How does a small protein grip a surface that mixes exposed backbone, greasy side chains and charged loops? Each calls for different chemistry, and one fold has to supply it all. That is the problem posed by our target, the tRNA threonylcarbamoyladenosine biosynthesis protein TsaE from Rhodocyclales.

Here is the target: MRTFLPDEQSTLDAGSAIANLIRGAALFRPPGFQIRLVGDLGAGKTTLVRGVLRGLGYLGRVKSPTYPLLETYHVDSVTVAHFDLYRLEAPSGFAEAGFEEVFAGEGIRFVEWPDRAGSLLPPADWIVTLQAQPPEGRVLDISGLTTVGCDALAALKL

And here is the starting minibinder, 93 residues long: SNLRLPQTATMMLGGGLLKREIYYQPSEGASGNEIDAGTRFFVRLLYRERTEDYEIPIDDSNLDAEERLDVVFDQAEELLERFRRELEEELAQ

Folding the sequences together gives this model.
Amino acid sequence: MRTFLPDEQSTLDAGSAIANLIRGAALFRPPGFQIRLVGDLGAGKTTLVRGVLRGLGYLGRVKSPTYPLLETYHVDSVTVAHFDLYRLEAPSGFAEAGFEEVFAGEGIRFVEWPDRAGSLLPPADWIVTLQAQPPEGRVLDISGLTTVGCDALAALKL
Amino acid sequence: SNLRLPQTATMMLGGGLLKREIYYQPSEGASGNEIDAGTRFFVRLLYRERTEDYEIPIDDSNLDAEERLDVVFDQAEELLERFRRELEEELAQ
């Protein structure tokens, strides 16, 4: 799936649509659902996550956990893990932190800068690519990698 | 009254994990996950065997739920930054 998002609000709205899908298809049920976020700095990755969390009813602040490697949110009985692995120095740090356990069981996982974890990162259900399209737009591309991921993508309504 | 954990931040520092937990206690008589003037907010900072606990006072009774959470996040960020600096100074010794 490939679509154009003309501004920040449209990125937030795409996040809200994903939140509706997460609830409607119960994607948070074990074994959970992993979304990898690919794009340059400022491409809208964190804005998309903010849209999802707000769409689930989270009232708090959402920003990239650049210095923290992981932020975990509990909203509407859903656990959402948001990784930003930009500052991860080596894949071994991922294992030492016990982050592999976060991918077990219930939850939704967003992973920014997934290549930093190397092969220690479990297989994703979606890859989401955001590419800046000046002056303020971006192209959103979503690819399903698992049967569950492909089925969820077919049900997504932007 | 059950304590709820709305958000946790985790980072690595000096070979250990530094965590900041933000949680709340619903007001007496509240049902579900309501945030109101009686809701109490707490921050826990953890590094190895060290734990520091703080209650975040909210003095303005006219704030809505989002404004209360903004106050809590601002103070939690300040507490985390102070704790991190103290830990970095200790690790440099």

The binder's first strand pairs with the target strand from Leu69 to His74, while its helix lies across neighbouring loops. All structures and effects here are computed, by predicting each complex and assessing its interface, and none is measured. Each mutant is made from the best design so far, which we call the template, and compared with it.

## L17Y and A65M

We begin with L17Y and A65M. The binder's Leu17, on its second strand, rests on the target's Ala97, while Ala65, on its helix, grazes the target's Leu59. Predicted binding is greatly diminished, and we keep the starting design.

No reliable placement of the binder emerges, so we have no new contacts to read. Either larger side chain might crowd the interface.

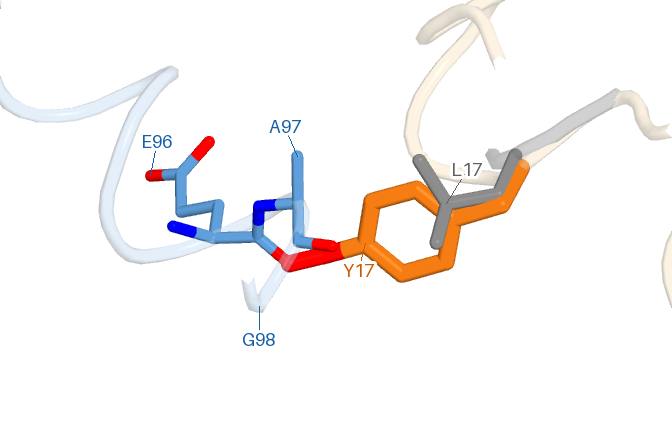
L17Y near the target's Glu96, Ala97 and Gly98, with the old side chain gray, the new one orange and target residues blue. These views use one predicted model apiece and draw its polar contacts as dashes; the description keeps to bonds found in a majority of the models.

## R84L

On the binder's helix, Arg84 leans against the target's Tyr67. With R84L, modelled engagement improves, and this mutant becomes the template.

Leucine touches the same tyrosine. It plausibly supplies the hydrocarbon contact without the cost of confining a long, charged side chain.

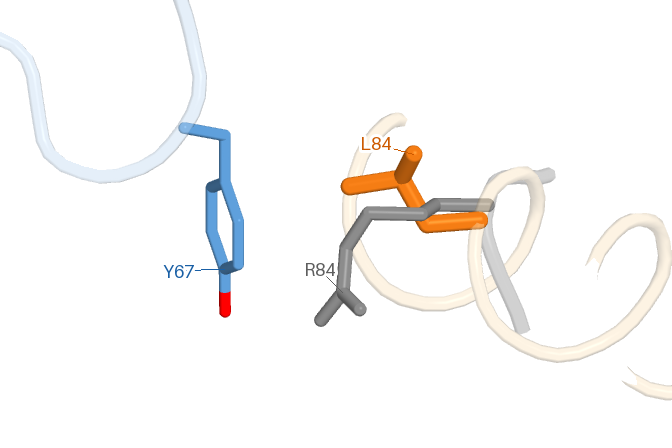
R84L beside the target's Tyr67.

## M12F

Now consider M12F, on the binder's first strand, where methionine contacts the target's helical residues Glu96 and Ala97. Versus the template, this mutant is predicted to bind worse, so methionine stays.

Phenylalanine reaches the target's Leu69 and Gly93 and keeps Ala97, but leaves Glu96. A broad, rigid ring may fit this space awkwardly.

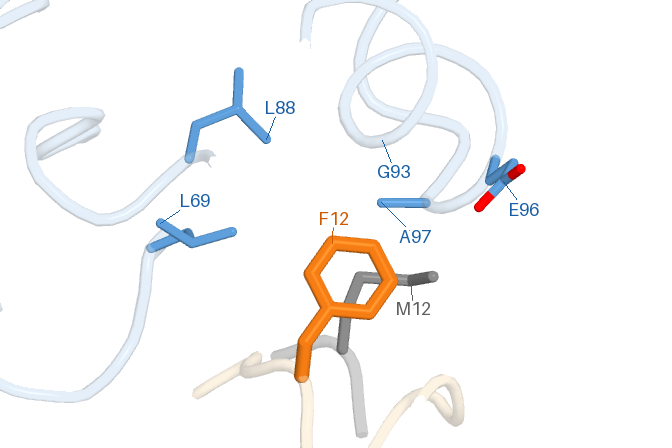
M12F among the target's Leu69, Leu88, Gly93, Glu96 and Ala97.

## P6Y and L17I

The binder's Pro6 makes a backbone hydrogen bond with the target's His74, and its Leu17 sits on the target's Ala97. We try P6Y with L17I, and computed binding rises sharply. Both mutations enter the template.

Tyrosine keeps the backbone pairing, lies against the target's Tyr58, and hydrogen-bonds to the backbone of Leu59 and Gly60. Isoleucine still covers Ala97. Nearby, the binder's Leu5 and Met12 pick up contacts with the target's His74 and Leu69, respectively. The strand may be better seated overall, but we cannot credit either mutation alone.

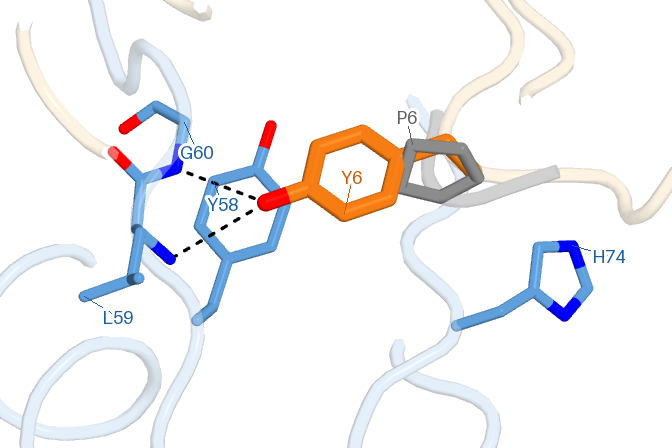
P6Y with the target's Tyr58, Leu59, Gly60 and His74.

## Y6M

Here we examine Y6M, which replaces the binder tyrosine touching the target's Tyr58, Leu59 and Gly60. Predicted binding is essentially unaffected, and the template keeps tyrosine.

Methionine preserves the Tyr58 packing and the His74 backbone pairing, but gives up the hydrogen bonds to the loop. Those bonds apparently add little net benefit, perhaps because water can satisfy the same groups.

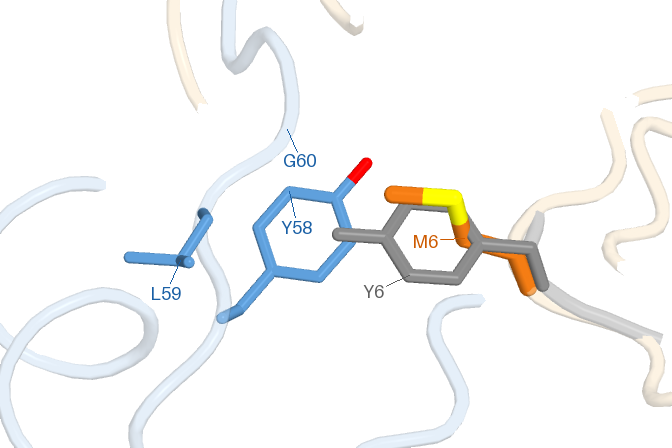
Y6M beside the target's Tyr58, Leu59 and Gly60.

## L5F

Next door, L5F changes a binder leucine lying against the target's His74. The mutant is expected to bind about as well as the template, and is not carried forward.

Phenylalanine meets the same histidine and finds no new partner, which suggests that its extra surface goes unused.

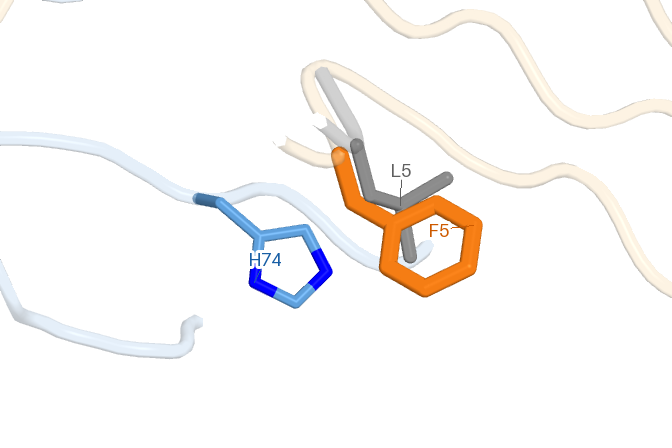
L5F next to the target's His74.

## M12L

In the current template, Met12 touches the target's Leu69 and Ala97. M12L is predicted to bind better, and we adopt it.

Leucine holds both contacts and adds the target's Gly93. Notice that phenylalanine reaches these same residues with the opposite outcome, although in an earlier template. The likely difference is shape, with a compact, branched side chain settling more easily between the target's strand and helix.

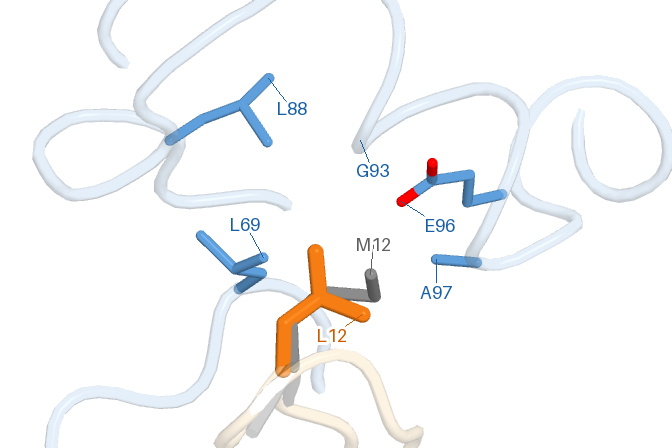
M12L among the target's Leu69, Leu88, Gly93, Glu96 and Ala97.

## E77Y

On the binder's helix, Glu77 hydrogen-bonds to the target's Ser64 and nestles against it and Pro65. We try E77Y, and modelled binding drops, so glutamate stays.

Tyrosine only brushes the target's Arg61 and Lys63, and the binder's Tyr6 loses its bond to the target's Gly60. The ring probably gives up a useful polar contact without finding a surface to cover.

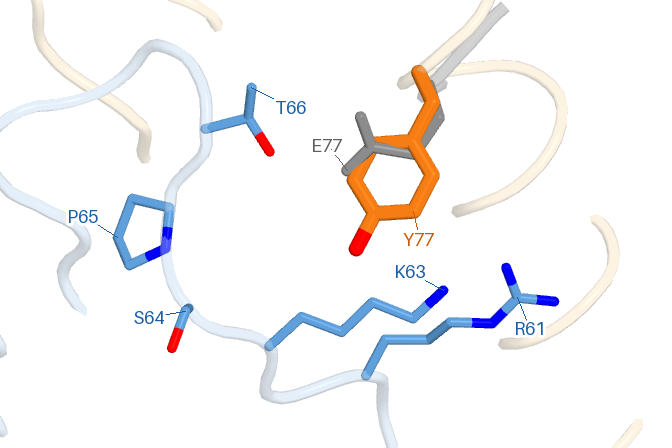
E77Y near the target's Arg61, Lys63, Ser64 and Pro65.

## M11G and L80V

The next mutant combines M11G and L80V. The binder's Met11 rests on the target's Pro68, and its Leu80 on the target's Thr66. Computed binding is little changed, and the template stands.

Glycine barely reaches the target, while valine contacts the target's Tyr67. The binder's Ala9 and Leu18 also meet that tyrosine, and its Arg20 hydrogen-bonds to the target's Ser64. These gains may offset the lost packing.

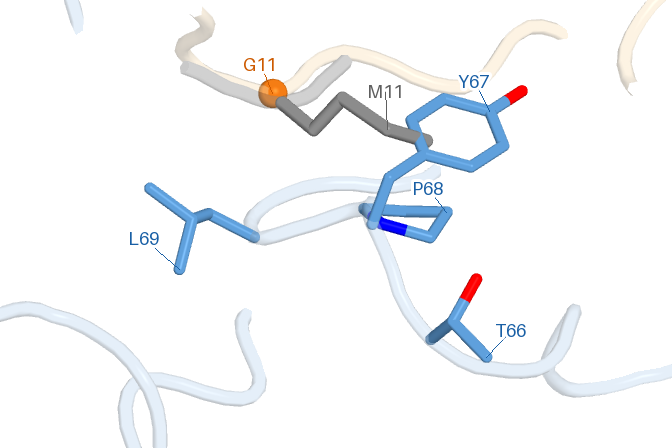
M11G beside the target's Thr66, Tyr67, Pro68 and Leu69.

## A9G

A9G removes a methyl group from the binder's first strand, where it touches the target's Pro68. Predicted engagement is reduced, and we keep alanine.

Glycine only skims the target's Pro68, Leu70 and Glu71. A new salt bridge from the binder's Arg20 to that glutamate does not compensate. Lost packing and a floppier strand are both plausible causes.

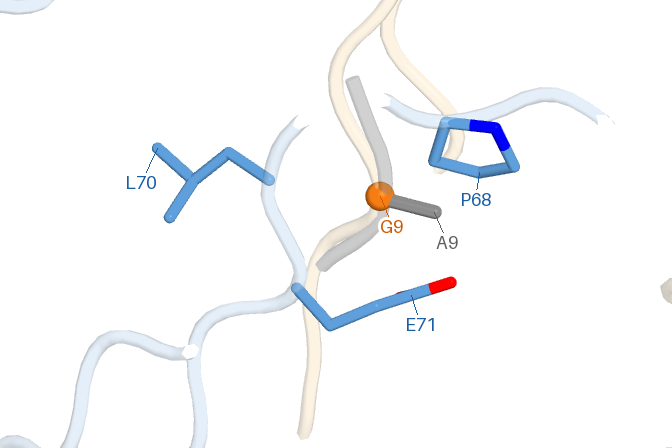
A9G near the target's Pro68, Leu70 and Glu71.

## Y6L and Q7Y

Now Y6L comes with Q7Y. The binder's Tyr6 contacts the target loop from Tyr58 to Gly60, while its Gln7 hydrogen-bonds to the target's Glu71 and lies against Tyr73. Versus the template, the pair is expected to bind worse, and neither is kept.

Leucine retains Tyr58 and the backbone pairing, but loses the loop hydrogen bonds. The new tyrosine keeps glutamine's partners. Since Y6M sheds the same loop bonds harmlessly, suspicion falls on leucine's shape or on Q7Y.

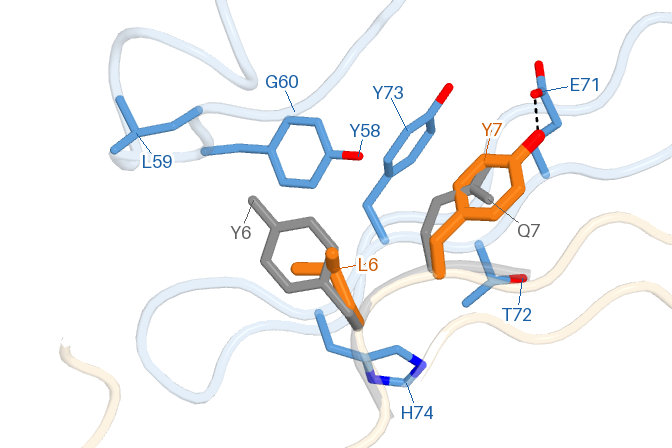
Y6L and Q7Y with the target's Tyr58 to Gly60 and Glu71 to His74.

## T10F and D70Y

The binder's Thr10 pairs with the backbone of the target's Leu69 and Leu70 and touches Phe99. On the binder's helix, Asp70 forms a salt bridge with the target's Arg61. We try T10F with D70Y, and modelled binding falls steeply. Both are dropped.

Phenylalanine keeps threonine's contacts and adds packing against Leu70, while tyrosine merely leans on Arg61. The binder's Tyr6 and Gln7 lose hydrogen bonds to the target's Gly60 and Glu71, respectively. The missing charge pair is a likely cost, though crowding by either ring could contribute.

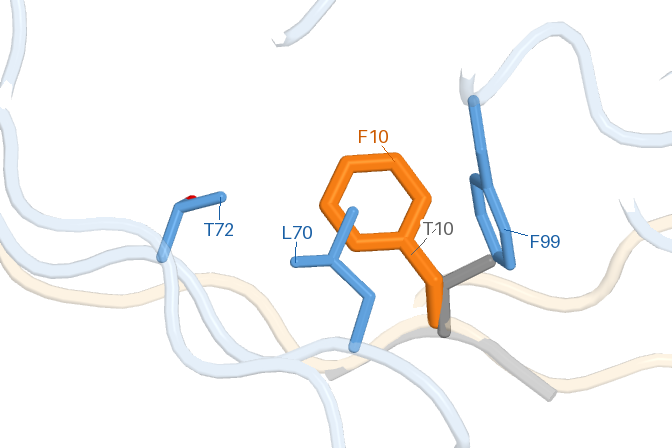
T10F beside the target's Leu70, Thr72 and Phe99.

## D74E

Here we examine D74E, which lengthens another acid on the binder's helix that pairs with the target's Arg61. Predicted binding is diminished, so aspartate remains.

Glutamate finds no lasting partner on the target, and the binder's Tyr6 loses its bond to the target's Gly60. The charge is unchanged, so this salt bridge seems to depend on exact reach.

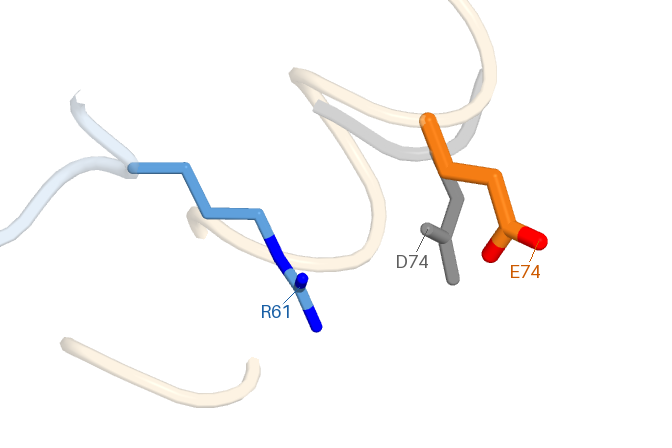
D74E with the target's Arg61.

## F73W

Phe73, on the binder's helix, covers the target's Gly60 and Arg61. With F73W, computed engagement is reduced, and the template is unchanged.

Tryptophan keeps Arg61 but leaves Gly60, and the binder's Tyr6 loses its bond to the target's Leu59. The larger ring may be unable to lie as close to the loop.

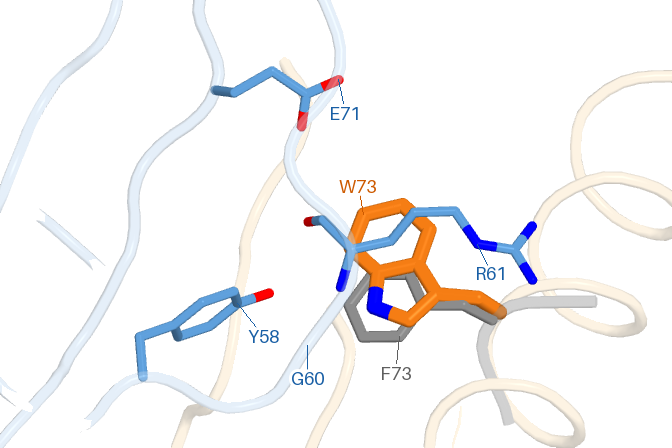
F73W near the target's Tyr58, Gly60, Arg61 and Glu71.

## E77D

E77D shortens the binder acid that contacts the target's Ser64 and Pro65. This mutant and the template are predicted to bind about equally well, so we retain glutamate.

Aspartate keeps Pro65 and exchanges the Ser64 hydrogen bond for a salt bridge with the target's Arg61. Unlike tyrosine, either acid finds a polar partner, which may explain the even trade.

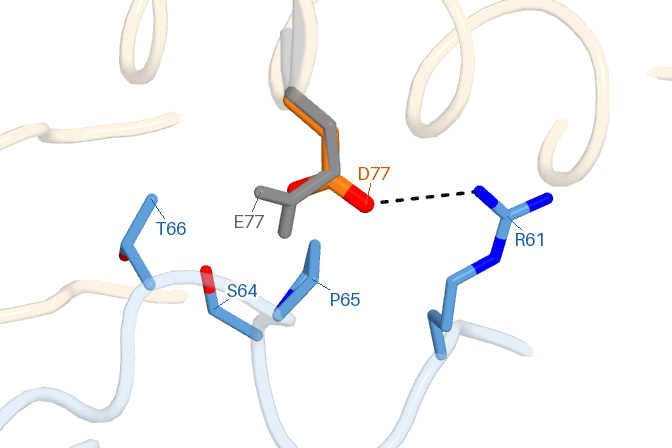
E77D among the target's Arg61, Ser64, Pro65 and Thr66.

## Q7Y

We try Q7Y alone, replacing the binder glutamine that bonds to the target's Glu71 and touches Tyr73. Modelled binding drops, and glutamine stays.

Tyrosine keeps both partners and adds packing against Glu71, so its own contacts do not explain the loss. However, the binder's Tyr6 and Phe73 both lose contacts with the target's Gly60, suggesting that the ring disturbs its neighbours. This mutation could also account for the earlier result with Y6L.

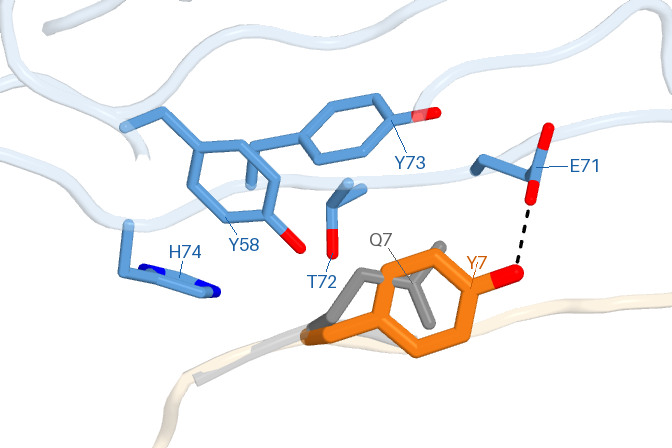
Q7Y beside the target's Tyr58, Glu71 and Tyr73.

## F73L

F73L replaces the binder ring lying over the target's Gly60 and Arg61. Predicted binding is greatly diminished, and we keep phenylalanine.

Leucine still touches both residues, and the binder's Glu81 gains contact with the target's Tyr67. But the binder's Tyr6 and Gln7 lose hydrogen bonds to the target's Leu59 and Glu71, respectively. Given the tryptophan result, phenylalanine's particular size and flatness may help organize this region.

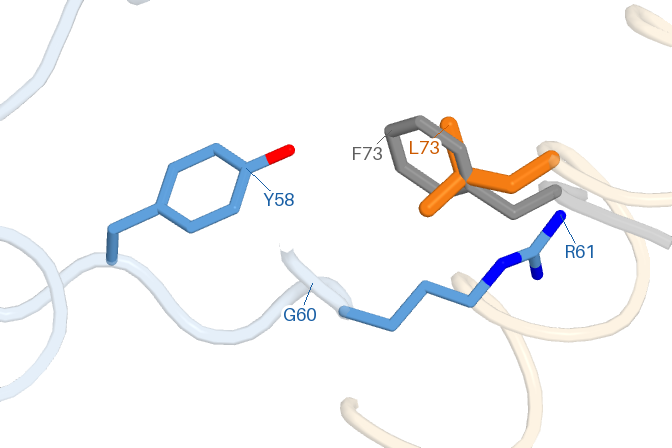
F73L near the target's Tyr58, Gly60 and Arg61.

## What this target wants

The best design carries P6Y, M12L, L17I and R84L, and is predicted to bind far better than the start, with a confidently modelled interface.

Here is its sequence: SNLRLYQTATMLLGGGILKREIYYQPSEGASGNEIDAGTRFFVRLLYRERTEDYEIPIDDSNLDAEERLDVVFDQAEELLERFLRELEEELAQ

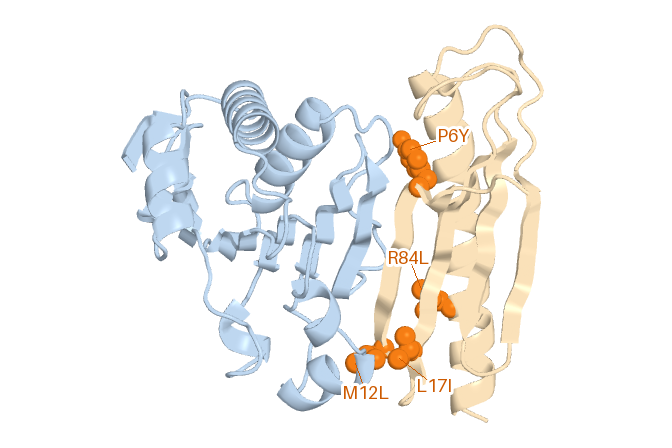
The final complex, with the target pale blue, the binder pale orange and side chains that differ from the start as orange spheres.

The predictions favor a binder strand paired with the target's backbone through positions 6, 8 and 10. Along it, they favor tyrosine or methionine at 6 against the target's Tyr58, glutamine at 7, alanine over glycine at 9, and leucine at 12. The binder's Ile17 shares the target's Ala97 with that leucine, though its separate contribution is unknown. Binder positions 5, 11 and 80 look more forgiving.

On the binder's helix, the predictions favor Asp70 and Asp74 pairing with the target's Arg61, phenylalanine at 73 over the same loop, either acid at 77, and leucine at 84, which ends up against the target's Thr66. They argue against lengthening the acid at 74, resizing the side chain at 73, or putting aromatic rings at 7, 12 or 77, or at 10 and 70 together.